# Side-chain choices in a minibinder for endoribonuclease YbeY

A surface rich in arginine poses a problem of balance. Each arginine offers a positive charge, hydrogen-bond donors and a long side chain to lie against, but a binder must also pay for the water it strips from charged groups. The site considered here, on endoribonuclease YbeY from Gammaproteobacteria, combined several arginines with serines, aromatic rings and small nonpolar patches. The binder was a 91-residue miniprotein.

Target sequence: MTTPPVVIDRQRACEQRCPSRHSLESWMARTLAELADGPEGGEVTIRYVEAEESRRLNAQFRGKDRPTNVLSFPASEDPAQIEVLPGSSQPYLGDLVICPVVVEREVAEQGKSRRAHHAHMVVHGILHLLGYDHLTPSEAEQMESIEIRALESLGYPNPYA

Starting binder sequence: GKEVLLTVEISANDPNKMIIKGAKIEKEILKELRKLLKELIEEGPLTAEELESEVEEFLVFNGIKKDPNYKLKVEEKGGIFYLVFEKELSQ

Co-folded model of the target and the binder:
């Protein structure tokens, strides 16, 4: 009853094994729990894609003709206006598109734990859906502090250390 | 010393062939664990490392794995995953 409900529409559109729905729900729940004034729950689509789909979307929406680790598509331009639709118990926050090939490459290049890096990509993406950004040093510090707390609550190290 | 909190034996190829034994773990949590394990096996080939990662996440989220004194060990032999979760007693 006191645990905020999260709903993940997990779409595996790639051959690589992806984090389970349970893991994604855990990462999202801990992210929301670290927000002072965030939604009490939410629904997100997380689509894991091959590099070609990532590249097409990145080119179409960001103007960059290459695959990327995570693309975030918020359901609303104003997170304060996120509504629970009729017949739904959770506000829809938006979509994440994640390319495991790029994420795994970053794991290898940066010497990171595989699980920690996958978790960080999801936490990071969720915060973007909620309107957090890192365009200024103050915004970056706020967003990063939430990421650190969420990841540490899951047993993962500070990704910025 | 060690206190064993959970053991799992599960076929890598048949998600309906599993034995889960838990100590001091709520029945509803064990039911959810069974559901997770079945889904992992059904989704396709799974390594012991991948299974360990998913189960560790489950145990942390549900407050079962609370600190570094808890250890999860997973191995595969003969098409069966063997999982042991235990707490190392201090001193």
């Amino acid at each position: 009853m006191t645990t905020p409900p999260v709903v993940i529409d997990r779409q595996r559109a790639c051959e690589q094994r992806c984090p389970s729905r349970h893991s994604l729900e855990s990462w999202m729940a801990r992210t929301l729990a670290e927000l002072a004034d965030g939604p009490e729950g939410g629904e997100v689509t997380i689509r894991y894609v091959e590099a070609e789909e990532s590249r097409r979307l990145n080119a179409q929406f960001r103007g960059k003709d290459r695959p990327t680790n995570v693309l975030s598509f918020p359901a609303s331009e104003d997170p304060a206006q996120i509504e629970v639709l009729p017949g739904s118990s959770q506000p829809y926050l938006g979509d994440l598109v994640i390319c495991p090939v790029v994420v795994e490459r970053e794991v290898a290049e940066q010497g990171k734990s595989r699980r920690a890096h996958h978790a960080h990509m999801v936490v990071h993406g969720i915060l973007h859906l909620l309107g957090y950004d890192h365009l200024t040093p103050s915004e970056a510090e706020q967003m990063e502090s939430i990421e650190i707390r969420a990841l540490e609550s899951l047993g993962y190290p500070n990704p910025y250390a | 010393g060690k206190e064993v909190l959970l053991t799992v034996e599960i076929s890598a190829n048949d998600p309906n062939k599993m034995i889960i034994k838990g100590a001091k773990i709520e029945k509803e949590i064990l039911k959810e664990l069974r559901k997770l394990l079945k889904e992992l096996i059904e989704e396709g080939p799974l390594t012991a490392e991948e299974l360990e990662s998913e189960v560790e996440e489950f145990l942390v989220f549900n407050g079962i794995k609370k600190d570094p004194n808890y250890k999860l060990k997973v191995e595969e032999k003969g098409g069966i995953f063997y999982l042991v979760f235990e707490k190392e007693l201090s001193q």

In the starting model, the binder's first helix and the following loop met target R10, R12 and R17. Its second helix ran along the target helix bearing H22, S23, S26 and W27, and also reached target R114, R115, L154 and Y156. Each mutant was compared with the parent sequence, meaning the best design up to that point. All structures and changes in binding were computed, and none was checked by experiment.

1. Versus the parent sequence, F61→R was predicted to bind far worse. In the binder's second helix, the F61 ring had rested against target H22, S26 and A29, whereas the arginine mutant could not be placed reliably on the target. A flexible cation was probably a poor substitute for a flat, nonpolar ring, particularly on a surface already rich in positive charge. F61 was retained.

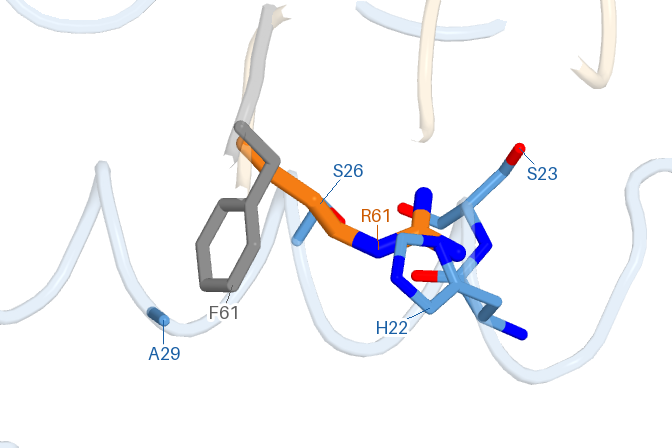
F61→R laid onto the parent's pose near target H22, S23, S26 and A29, with the old side chain gray, the new one orange and target residues blue. Throughout, dashed lines are the polar contacts of just the one model drawn; some don't hold up in repeat predictions, and the text doesn't count them.

2. When P45→L/L46→Y was introduced into the binder, predicted binding weakened greatly. Both loop residues had engaged target R17, P45 through a backbone hydrogen bond and L46 through packing. No dependable complex emerged for the mutant. Losing proline's rigidity may have disturbed the loop, or tyrosine may have been too bulky, but the two effects could not be separated. Neither mutation was kept.

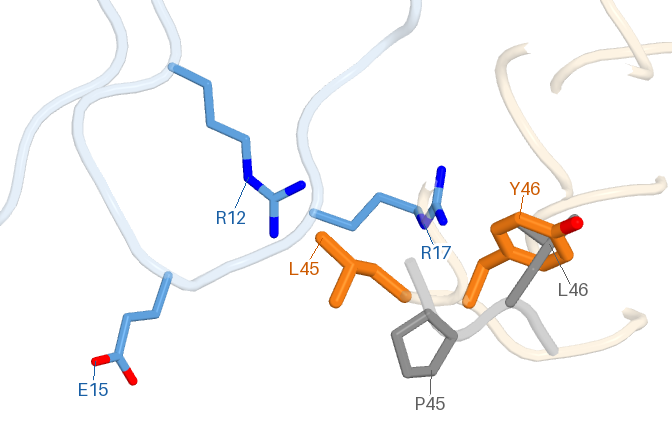
P45→L/L46→Y superimposed on the parent's pose, with target R12, E15 and R17.

3. As for K35→R, modelled binding stayed about where it was. K35, in the binder's first helix, had made no persistent contact with the target. The arginine lay near target R21, which carried the same charge, but this proximity brought no evident penalty. One cation seemed to serve as well as the other at this peripheral position, and the parent sequence was unchanged.

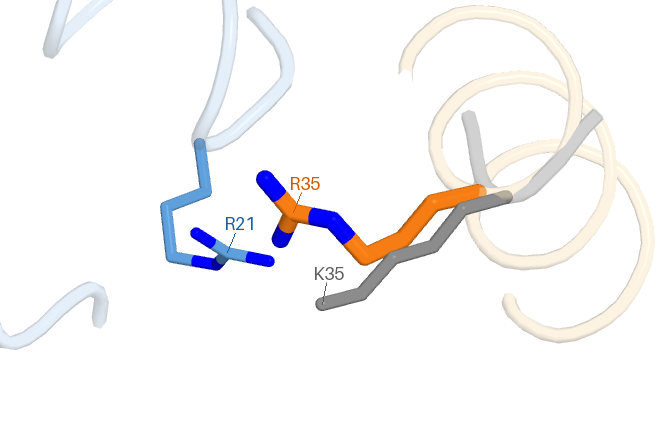
K35→R beside target R21.

4. The sequence containing E57→N was predicted to bind the target more tightly. E57, in the binder's second helix, had lain against target S23 and W27, hydrogen-bonded to W27 and Y156, and formed a salt bridge with R115. Asparagine gave up the salt bridge but preserved those hydrogen bonds and added others to target S23 and S26. Meanwhile, binder E56 gained a salt bridge to target R115 and binder E54 lost its own. A shorter, neutral amide, able both to donate and to accept hydrogen bonds, plausibly suited this polar cluster better. The mutant became the parent sequence.

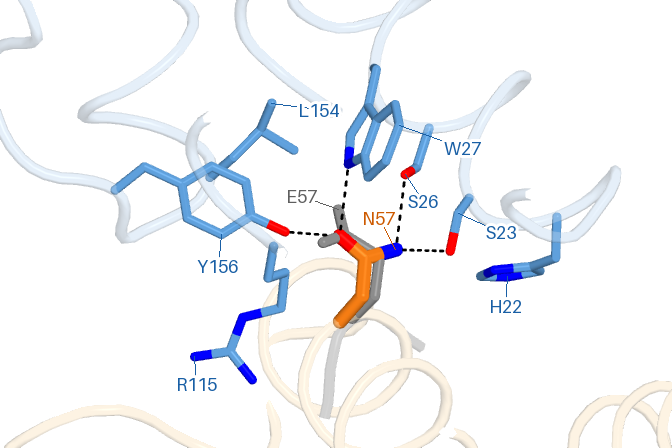
E57→N among target S23, S26, W27, R115 and Y156.

5. The complex formed by the target and the binder bearing E56→D was computed to be about as tight as the parent's. At this second-helix position, aspartate and glutamate both leaned on target R115 and paired with its charge. The flexible arginine could presumably accommodate an acid shorter by one methylene group. The mutation was not carried forward.

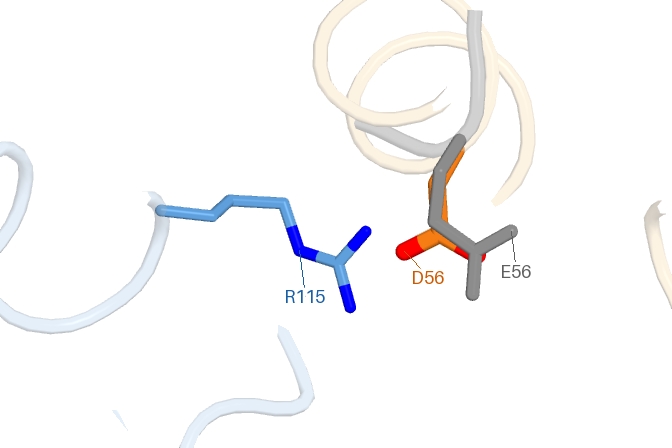
E56→D next to target R115.

6. Relative to the parent sequence, F61→T bound far worse in the prediction. Binder F61 had contacted target H22, S26 and R30, with its backbone hydrogen-bonded to R30. With threonine, the binder had no well-defined position on the target. This small, β-branched residue covers less surface than phenylalanine and is less suited to a helix. Together with the arginine result, this suggested a need for broad nonpolar contact, and F61 stayed.

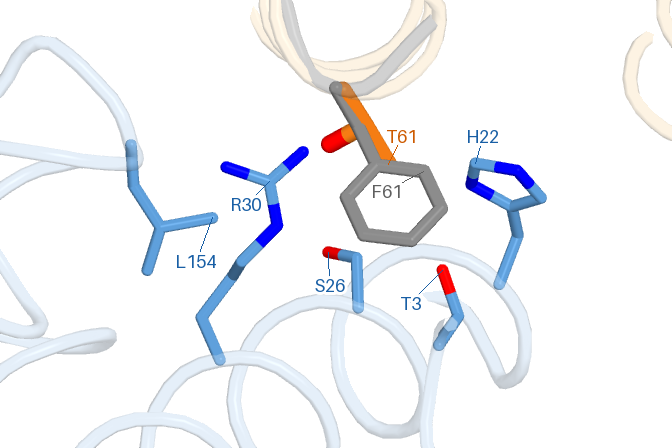
F61→T laid onto the parent's pose near target T3, H22, S26, R30 and L154.

7. Introducing E54→L sharply weakened predicted binding. From the binder's second helix, E54 had hydrogen-bonded to the backbone of target S20 and to the S20 and S23 side chains. The mutant gave no trustworthy bound structure. Leucine is of similar size, but its side chain cannot accept hydrogen bonds, so it probably left those target groups without a partner. The mutation was discarded.

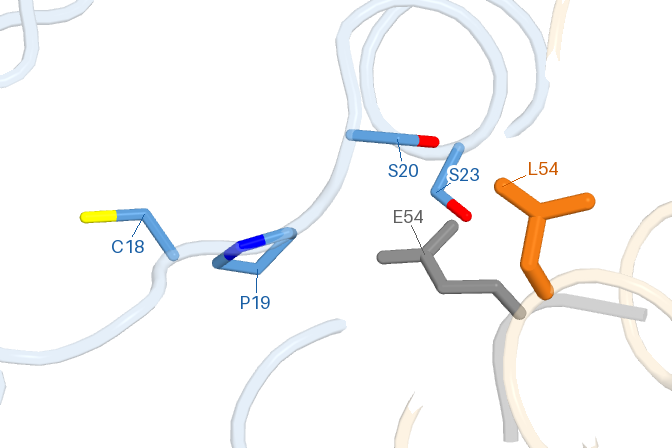
E54→L overlaid on the parent's pose, with target C18, P19, S20 and S23.

8. In the case of L40→E, computed binding became much worse. L40, in the binder's first helix, had made a backbone hydrogen bond to target R17, and the mutant's placement was uncertain. That contact did not explain the result, since glutamate has the same backbone. Leucine may instead have supported the binder's own fold, holding the main chain where the arginine could reach it. L40 was kept.

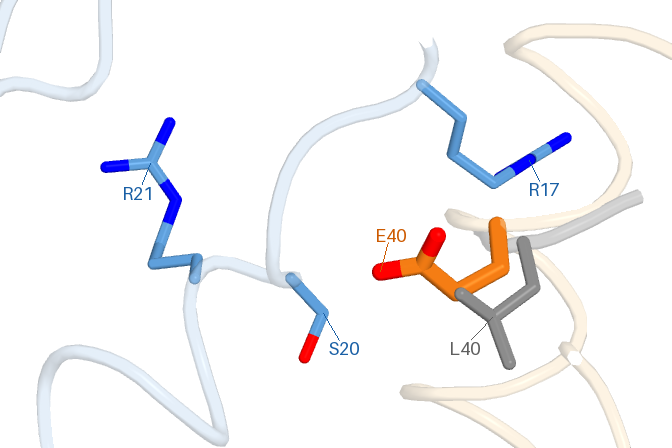
L40→E superimposed on the parent's pose near target R17, S20 and R21.

9. The sequence containing L46→I bound the target more tightly in the model. This binder loop residue lay against target R17 both before and after the mutation, so the contacts alone did not account for the gain. Moving the branch closer to the backbone may have steadied the loop or refined the fit along the arginine. This mutant became the parent sequence.

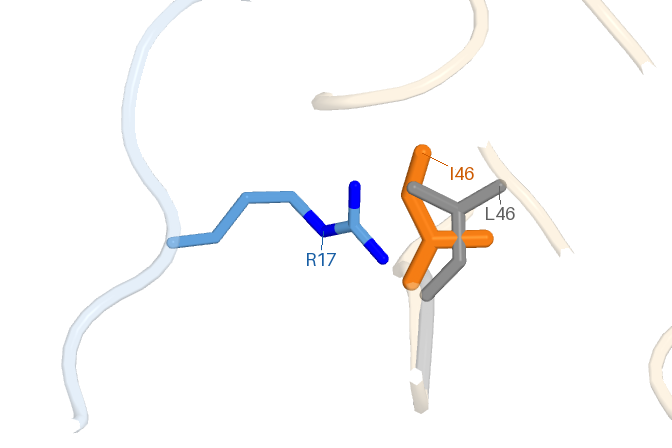
L46→I alongside target R17.

10. The complex with the binder bearing E56→H was predicted to differ little in strength from the parent's. Histidine replaced the salt bridge to target R115 with a hydrogen bond, touched R115 and Y156, and hydrogen-bonded to the backbone of target L154. However, neighbouring binder N57 lost its hydrogen bonds to target S26 and W27. Gains at one position apparently offset losses at the next, and the mutation was not adopted.

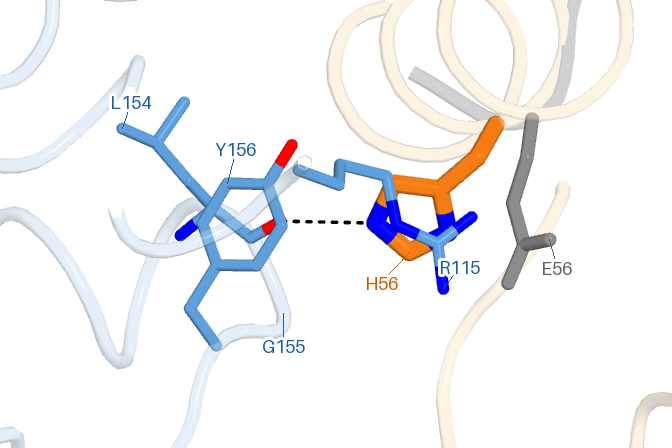
E56→H with target R115, L154, G155 and Y156.

11. Compared with the parent sequence, E54→S was expected to bind far worse. Binder E54 had again been hydrogen-bonded to target S20 and S23, and no reliable arrangement was found with serine in its place. Although serine can form hydrogen bonds, it lacks glutamate's reach and charge, so polarity alone seemed insufficient. E54 remained.

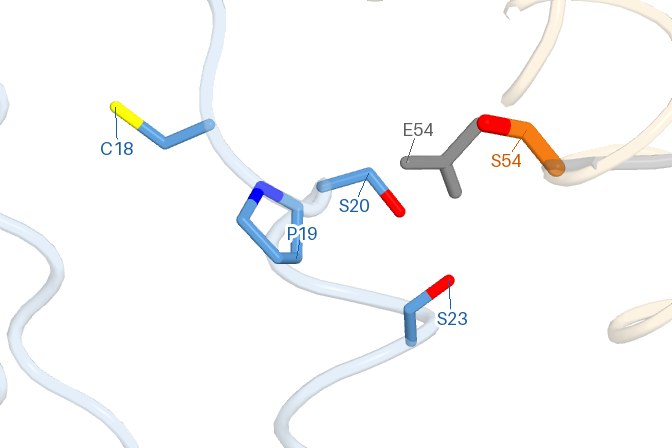
E54→S laid onto the parent's pose beside target C18, P19, S20 and S23.

12. When E56→N was introduced, predicted binding improved. Binder position 56 lost its salt bridge to target R115, and the asparagine made no lasting contact with the target. Instead, binder E54 now lay against R115 and paired with its charge. Glutamate, aspartate and histidine at position 56 had all engaged this arginine, so asparagine may have helped by releasing it to a better-placed partner. The mutant became the parent sequence.

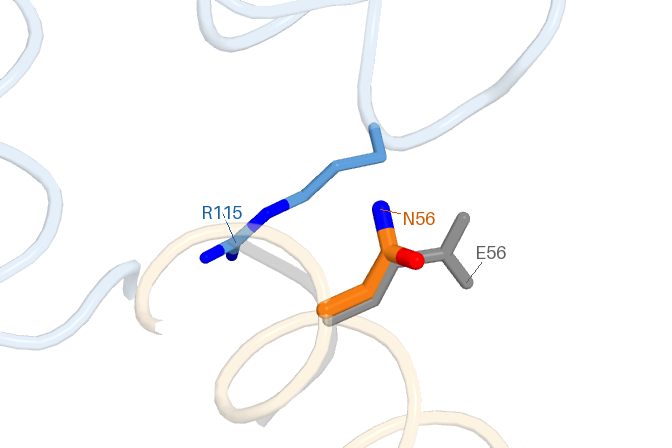
E56→N shown with target R115.

13. With E54→W, modelled binding became far worse. Binder E54 had by now linked target S20 and S23 with R115, and the tryptophan mutant could not be positioned with confidence. A bulky indole offers neither the hydrogen-bond acceptors nor the charge of a carboxylate. Leucine, serine and tryptophan differ widely, so their common loss of that group was the likeliest explanation. The parent sequence stood.

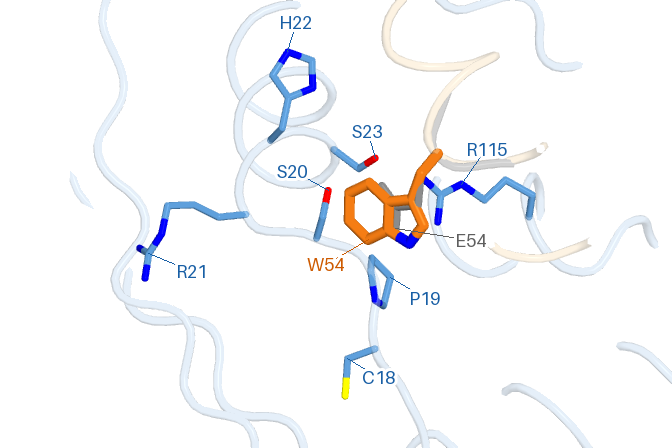
E54→W overlaid on the parent's pose near target S20, H22, S23 and R115.

14. The sequence containing A23→K/S53→A was computed to bind more tightly. Binder position 23, in the second strand, made no consistent target contact as either residue. Position 53, in the second helix, rested against target R115 as both serine and alanine, so the contacts left the gain unexplained. Alanine favors helices and may have stabilized this one, but neither mutation was tested alone and neither could take the credit. Both entered the parent sequence.

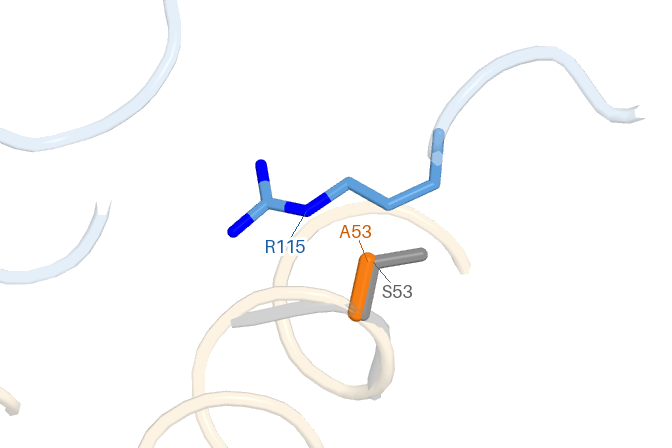
S53→A beside target R115.

15. The complex with the binder bearing N57→E was predicted to be looser than the parent's. The restored glutamate formed a salt bridge with target R115, touched S23, W27 and Y156, and kept the hydrogen bonds to W27 and Y156, but lost the one to S26. In agreement with mutant 4, the salt bridge apparently did not repay the lost hydrogen bonding and the cost of partly burying a charge. N57 was retained.

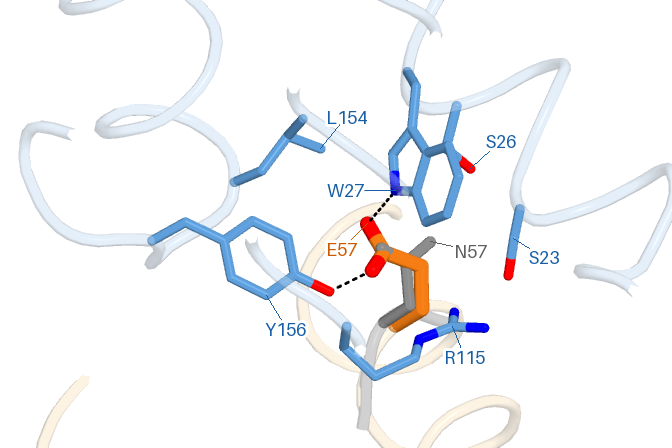
N57→E among target S23, S26, W27, R115 and Y156.

The best design in the series was mutant 14, which carried A23→K/L46→I/S53→A/E56→N/E57→N and was predicted to bind far better than the starting sequence.

Final binder sequence: GKEVLLTVEISANDPNKMIIKGKKIEKEILKELRKLLKELIEEGPITAEELEAEVNNFLVFNGIKKDPNYKLKVEEKGGIFYLVFEKELSQ

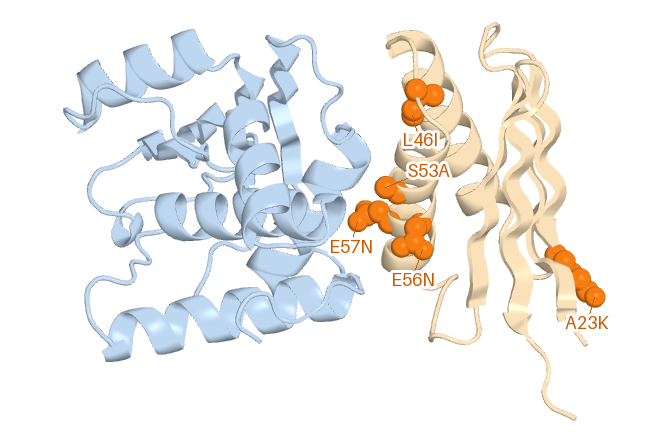
The whole final complex, with the target pale blue, the binder pale orange and the side chains that differ from the start as orange spheres.

The predictions favored an interface carried by the binder's second helix. It called for glutamate at position 54 to join target S20, S23 and R115, a neutral amide at 57 for target S26, W27 and Y156, and a phenyl ring at 61 against target S26, A29 and R30. Asparagine at binder position 56, which left target R115 available, was preferred, while alanine at 53 and lysine at 23 were supported only as a pair. Around target R17, the favored binder had leucine at 40 and isoleucine at 46, with backbone hydrogen bonds from L40, G44 and P45. Binder E43 and E49 supplied salt bridges and V60 met target L154, although none of these was varied.

The changes to avoid, according to the predictions, were removing the carboxylate at binder position 54, replacing the ring at 61 with a charged or small polar group, combining leucine at 45 with tyrosine at 46, and placing glutamate at 40 or 57. Despite its many arginines, the modelled target rewarded negative charge only at particular positions.